An arginine on a loop of the target, a DUF6998 domain-containing protein from Gammaproteobacteria, stood out at the binding site: two glutamates and an isoleucine of the starting 67-residue minibinder converged on it.

Target sequence: MELSDLTEKELLQLQASATNELLKRGVVRTQNNPLGDYTEWLVANAFELELQSNSKAGYDGVDRRGVRYQIKGRRVTPKNNSRQLSAIRKYEEKDFDVLVAVIYDENFNVIEAVQFPHEVVADYATYRSHVNAHILTLKGPILNDPRVISIVSQLKS

Starting binder: DEERKKFFQELKEQLKDLPEEVQKALDDLEENGADNQEIEDFIINVAGKYGVKINFSESMIEFLESQ

A model of the two together, with the target as the first chain:
Amino acid sequence: MELSDLTEKELLQLQASATNELLKRGVVRTQNNPLGDYTEWLVANAFELELQSNSKAGYDGVDRRGVRYQIKGRRVTPKNNSRQLSAIRKYEEKDFDVLVAVIYDENFNVIEAVQFPHEVVADYATYRSHVNAHILTLKGPILNDPRVISIVSQLKS
Amino acid sequence: DEERKKFFQELKEQLKDLPEEVQKALDDLEENGADNQEIEDFIINVAGKYGVKINFSESMIEFLESQ
């Protein structure tokens, strides 16, 4: 389909239709966090997780063994190539056991994906008092830590 | 929706004393339908750059984390 052949109205209709279909499929839950919702959906399908709907739980999904997963997705583009993950709030409460981070290119292809235990966050994240959260960027030495396990192959299947 | 309006109202109140360029950027984020990745990137950057502490209400956190 050539997007340049569509009128402005047809482009708006296409955008609305795609959004509504993602909502209908349960891939996204709102229009405000499509990347986060998609990442949770993707990881939950690959790891057979039961997703948590209560944001106060401090984790996003749990597997059959009871392991609690925090799931974060980040899309990088030429305009903004940061690998900074979304804020990790209440880190000291230990509400999750494993963090999953997925990095996408601008076309939503997975270009890096890892999982690591809760304790690894403290070794690489910085607590930022102005937002009262630990901020972790998925770049540099963390990627060479033996506790950080690539899961790219698991998300492509 | 109403949760998005509430979020931006609370955020704008906390950032109201910052330069006009910040106010314009906030308006643009709200009006252009910025997603939560874009919004949180902005908050972290602005709070750090200007040394402003953001007090996240329960509803603000719920909005950012998609419940």
């Amino acid at each position: 389909m050539e997007l340049s052949d569509l009128t402005e109205k047809e482009l708006l209709q296409l955008q609305a239709s795609a959004t509504n279909e993602l909502l209908k499929r349960g891939v996204v839950r709102t229009q405000n966090n499509p990347l986060g919702d998609y990442t949770e959906w993707l990881v939950a399908n690959a790891f057979e997780l039961e997703l948590q709907s209560n944001s106060k739980a401090g984790y996003d999904g749990v597997d059959r063994r009871g392991v609690r997963y925090q799931i974060k997705g980040r899309r990088v583009t030429p305009k903004n190539n940061s690998r900074q993950l979304s804020a990790i709030r209440k880190y000291e409460e230990k509400d999750f056991d494993v963090l999953v981070a997925v990095i996408y290119d601008e076309n939503f292809n997975v270009i890096e994906a890892v999982q690591f235990p809760h304790e690894v966050v403290a070794d690489y994240a910085t607590y930022r008092s102005h937002v009262n959260a630990h901020i972790l960027t998925l770049k540099g030495p963390i990627l060479n830590d033996p506790r950080v396990i690539s899961i790219v192959s698991q998300l492509k299947s | 929706d109403e949760e998005r309006k509430k979020f931006f109202q609370e955020l704008k109140e906390q950032l109201k004393d910052l330069p006009e360029e910040v106010q314009k950027a906030l308006d643009d984020l709200e009006e252009n339908g910025a997603d939560n990745q874009e919004i949180e990137d902005f908050i972290i950057n602005v709070a750090g750059k200007y040394g402003v502490k953001i007090n996240f209400s329960e509803s603000m956190i719920e909005f950012l984390e998609s419940q």

That arginine was target R89. The binder's third helix also met target R74 and I135, and the following loop lay against target H130 and V131. All structures and binding outcomes here were computed, and none was checked by experiment.

## Step 1: I43K/I54L

I43K/I54L was expected to weaken binding greatly, and no reliable complex emerged. Binder I43 had grazed target V131, while I54 had shared a backbone hydrogen bond with target H130. A charge beside the valine or a reshaped loop could have been responsible.

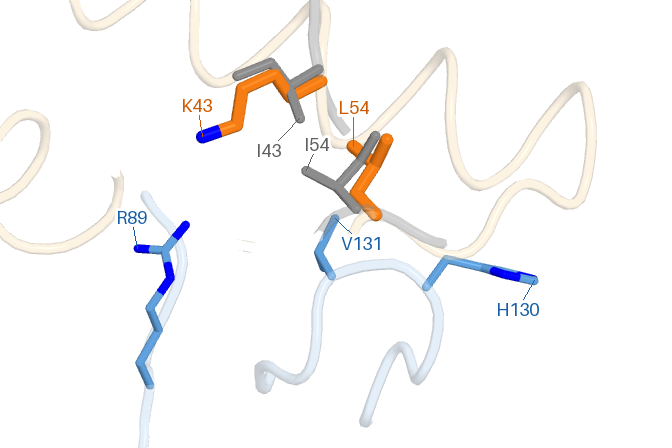
I43K and I54L near target R89, H130 and V131, with old side chains gray, new ones orange and target residues blue. These views use one predicted model apiece and draw its polar contacts as dashes; the description keeps to bonds found in a majority of the models.

## Step 2: V52L/F63Y

Against the target, V52L/F63Y was predicted to perform worse than the working design. Binder position 52 still only brushed target H130, but Y63 lost the phenylalanine's packing on target N32, and binder I44 came away from target I135.

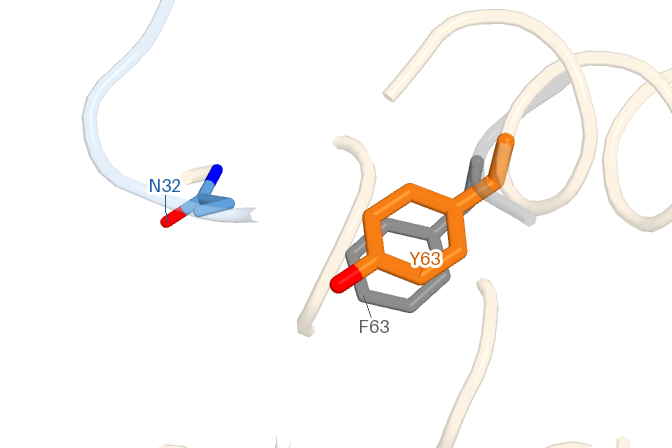
F63Y beside target N32.

## Step 3: I43L/E65N

When it came to I43L/E65N, modelled binding got worse. Binder position 43 stayed marginal, while neutral N65 gave up the salt bridge to target R89, the likely cost. New packing of binder E62 on target S55 and K56 did not compensate.

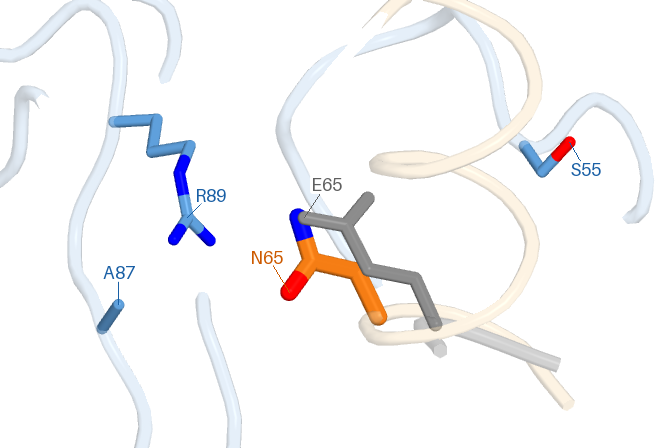
E65N with target S55, A87 and R89.

## Step 4: D1N/Q67S

With D1N/Q67S, predicted binding went up, and the pair entered the working design. Binder position 1 still skimmed target N32, and position 67 moved its faint contacts from target S53, N54 and S55 to R29 and D37. Such light contacts did not explain the gain.

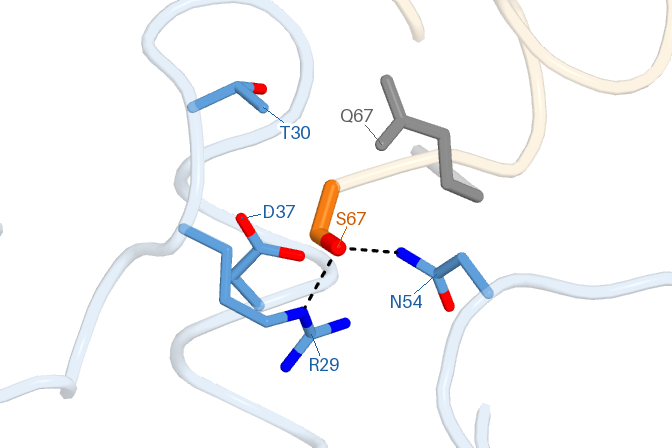
Q67S near target R29, T30, D37 and N54, with the old binder overlaid on the new pose.

## Step 5: G33Q/N55D

G33Q/N55D was expected to leave binding about as it was, and was not kept. Neither binder loop position had a lasting contact with the target before or after.

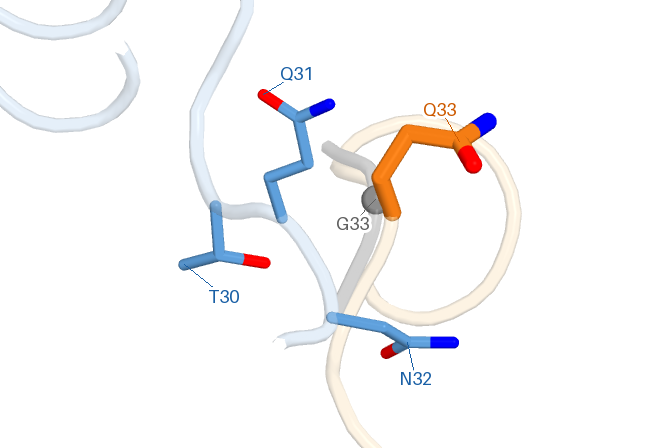
G33Q with target T30, Q31 and N32.

## Step 6: E40H/S67F

The E40H/S67F variant performed far worse in prediction than the working design and could not be placed reliably. Binder E40 had rested on target S86 and A87, hydrogen-bonded to the A87 backbone and paired with R89. Histidine lacks its negative charge, though a bulky ring at the lightly engaged position 67 may also have hurt.

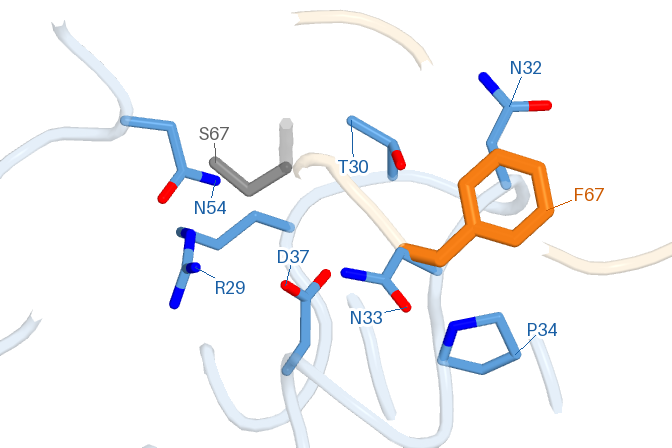
S67F laid onto the earlier pose, near target R29, N32, N33 and D37.

## Step 7: G48A/S67Q

For G48A/S67Q, computed binding got worse. Binder A48, like the glycine, only grazed target H130. The restored Q67 leaned on target S55, and binder S66 lost its backbone hydrogen bond to target N33, suggesting a less favorable position for the tail.

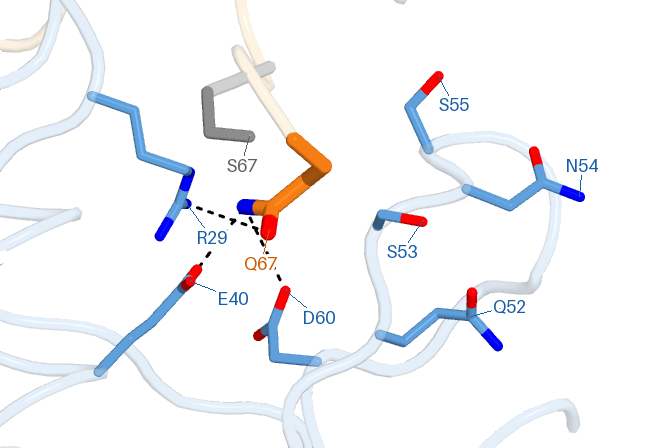
S67Q near target R29, N54 and S55, with the old binder overlaid on the new pose.

## Step 8: Q37A/V52A

With Q37A/V52A, predicted binding went down. Binder Q37 had lain against target R74 and hydrogen-bonded to the R75 backbone, and the short alanine did neither. Binder A52 remained marginal, and K53 lost its packing on target H130. New hydrogen bonds to target Q84 and H130 did not offset the losses.

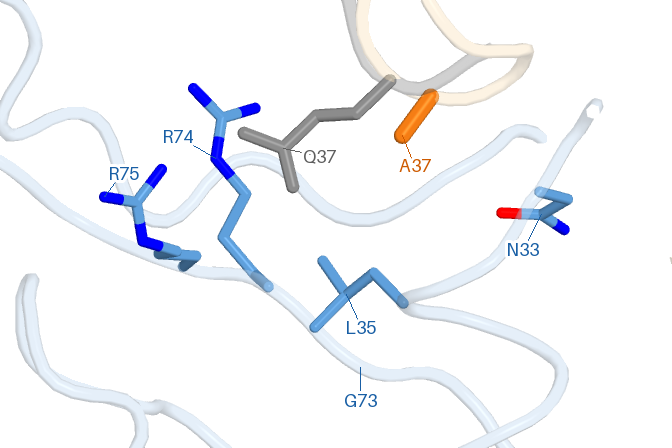
Q37A with target N33, R74 and R75.

## Step 9: D41E/I44T

D41E/I44T was expected to weaken binding. Binder E41 kept the salt bridge to target R74 and added hydrogen bonds to N80 and S82. Binder T44 still met target I135 but lost V131, so the smaller, polar side chain may have covered this hydrophobic patch poorly.

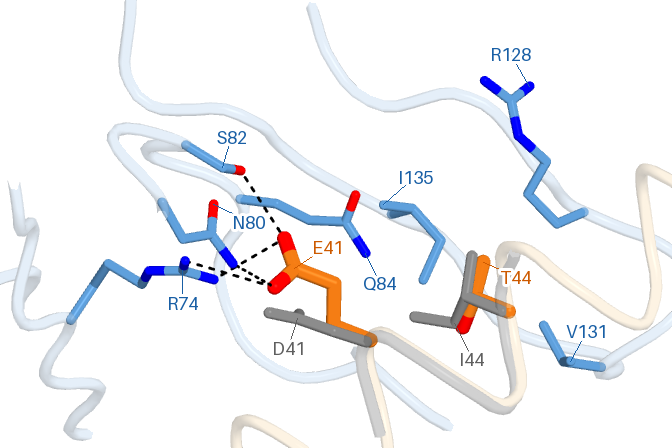
D41E and I44T with target R74, N80, S82, V131 and I135.

## Step 10: N36F/L64Q

The modelled N36F/L64Q variant fared worse than the working design. Binder F36 kept the backbone hydrogen bond with target N32 but no longer packed against it. Binder Q64 lost a light touch on target R89, and the I61 packing and E65 salt bridge there went too, perhaps because the fourth helix shifted.

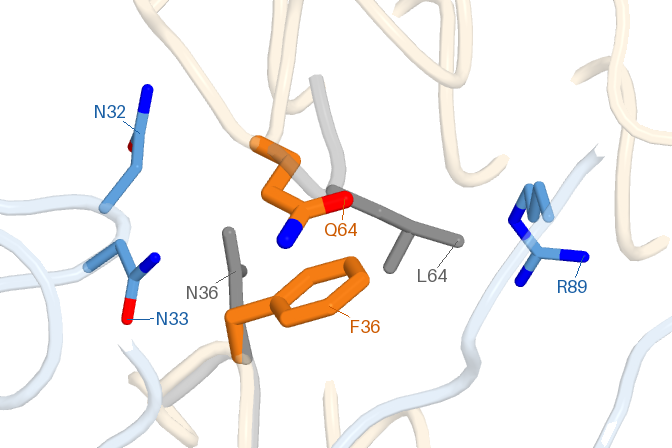
N36F and L64Q with target N32, N33 and R89.

## Step 11: E40K/V52L

As for E40K/V52L, predicted binding got far worse, leaving no dependable pose. Binder V52 had hardly touched target H130, whereas the lysine replaced an acid paired with target R89. Charge repulsion was a plausible cause.

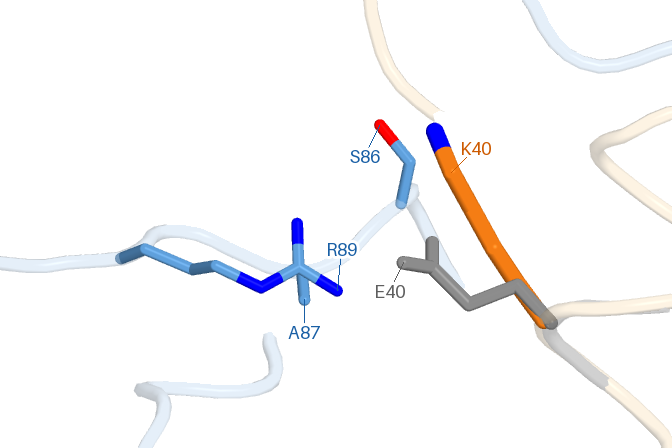
E40K laid onto the earlier pose, with target S86, A87 and R89.

## Step 12: E40L/I61F

With E40L/I61F, computed binding fell sharply, again without a trustworthy complex. Both original binder residues had contacted target R89. Leucine could supply neither the salt bridge nor the side-chain hydrogen bond to target A87, and the larger F61 may have added crowding.

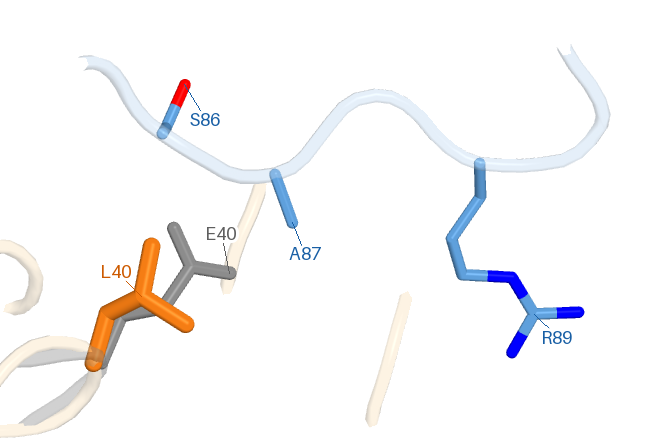
E40L with target S86, A87 and R89.

## Step 13: F56W/L64F

F56W/L64F was expected to weaken binding severely. Binder W56 traded packing on target V131 for a hydrogen bond to its backbone and packing on R89. Binder F64 only brushed that arginine, and S66 lost its backbone bond to target N33. These changes did not explain so large a drop.

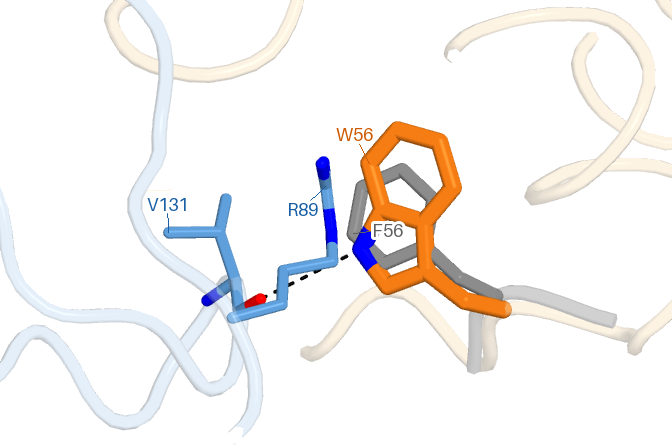
F56W with target R89 and V131.

## Step 14: D41E/V52M

Against the target, D41E/V52M was predicted to do worse than the working design. Binder E41 again paired with target R74 and reached N80, while binder M52 stayed peripheral. Binder Q37 switched its hydrogen bond from the backbone of target R75 to that of G73, so the longer acid may have displaced its neighbor.

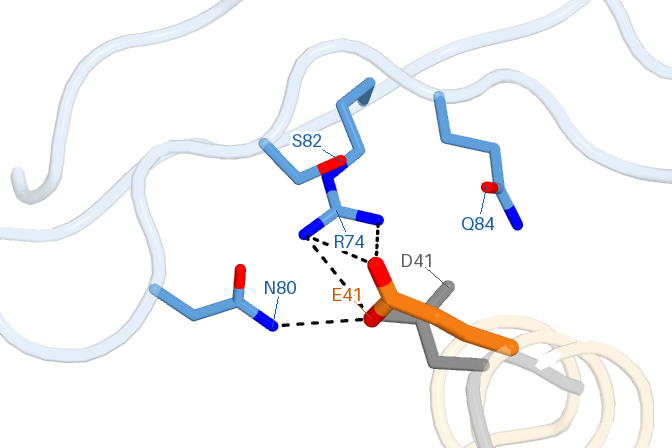
D41E with target R74, N80, S82 and Q84.

## Step 15: F56L/F63Y

When it came to F56L/F63Y, modelled binding got worse. Binder Y63 held on to target N32 this time, and binder A47 gained packing on target H130. Binder L56, however, lost target V131, suggesting that leucine filled this spot less well than phenylalanine.

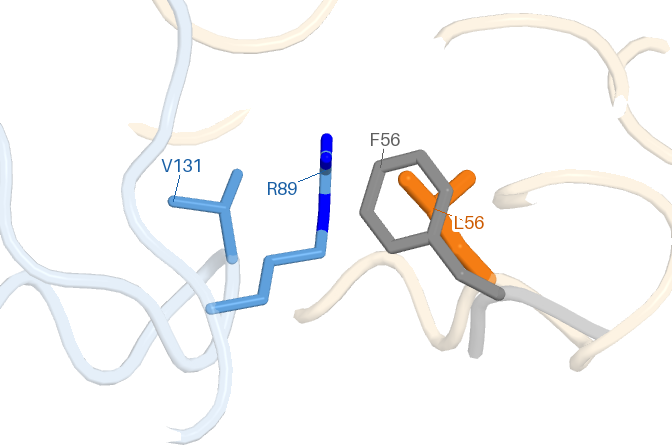
F56L with target R89 and V131.

## Step 16: N45D/A47L

With N45D/A47L, predicted binding went up, and both mutations joined the working design. Binder position 45, previously without a stable contact, hydrogen-bonded to target Q84, whose amide is a suitable donor for a carboxylate. Binder L47 only grazed target H130.

Hydrogen bonds also appeared from binder E3, D41 and the I43 backbone to target N32, Q84 and H130, respectively. Binder N36 lost its packing and backbone pairing with target N32, and binder E40 its packing on target A87. The bonds to Q84 may have driven the gain, but neither mutation was tried alone.

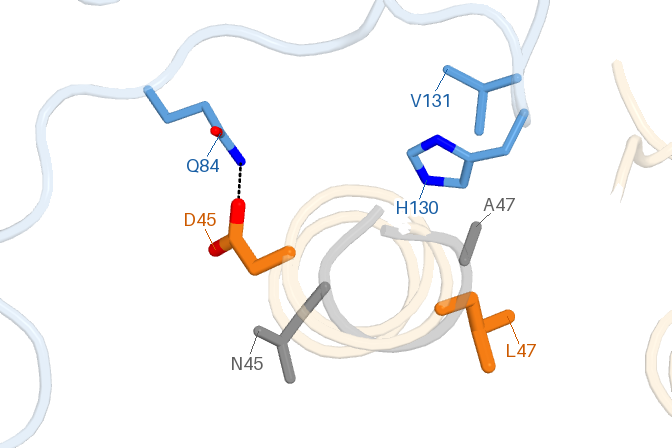
N45D and A47L with target Q84, H130 and V131.

## Step 17: Q37Y/S66D

Q37Y/S66D was expected to weaken binding greatly. Binder Y37 spread over target L35, G73 and R74, bonding to the backbone of G73 in place of R75. Binder D66 hydrogen-bonded to target T30 but sat near D37, where like charges probably repelled. The bonds from binder N36 and D45 to target N32 and Q84 also disappeared.

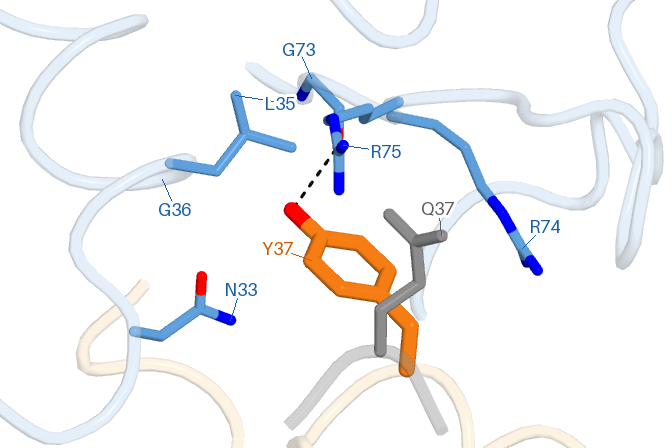
Q37Y with target L35, G73, R74 and R75.

## The resulting design

The best design carried D1N/N45D/A47L/Q67S, from steps 4 and 16. It was predicted to bind far better than the start, with a confidently modelled interface.

Final binder: NEERKKFFQELKEQLKDLPEEVQKALDDLEENGADNQEIEDFIIDVLGKYGVKINFSESMIEFLESS

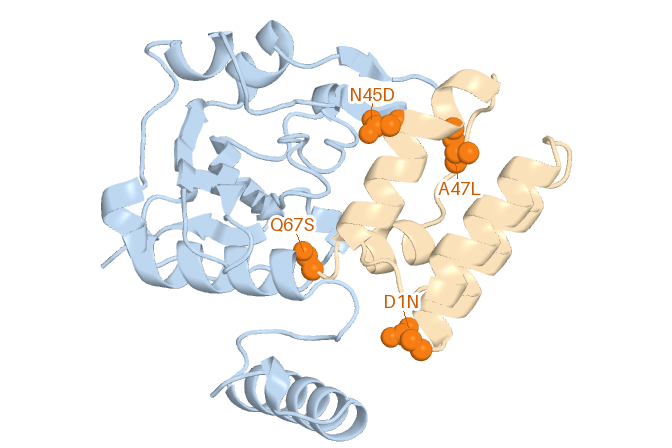
The final complex, with the target pale blue, the binder pale orange and side chains that differ from the start as orange spheres.

## What the predictions favored

The predictions favored an acidic third helix on the binder: E40 at target R89 and A87, a short D41 at target R74, and D45 at target Q84. Beside these, binder Q37 supplied an amide for the target R75 backbone, and binder E65 a second acid for target R89. Hydrophobic cover came from binder I44 on target I135, F56 on target V131 and R89, I61 on target R89, and F63 on target N32. Target H130 was held through the binder's backbone, including that of I54.

Because mutations always came in pairs, each preference remained an inference. The clearest warning was against replacing binder E40, since every variant that did so lost its pose. The predictions also discouraged lysine at binder position 43, a longer acid at 41, a small polar residue at 44, resizing Q37 or F56, neutralizing E65, and placing an acid next to target D37.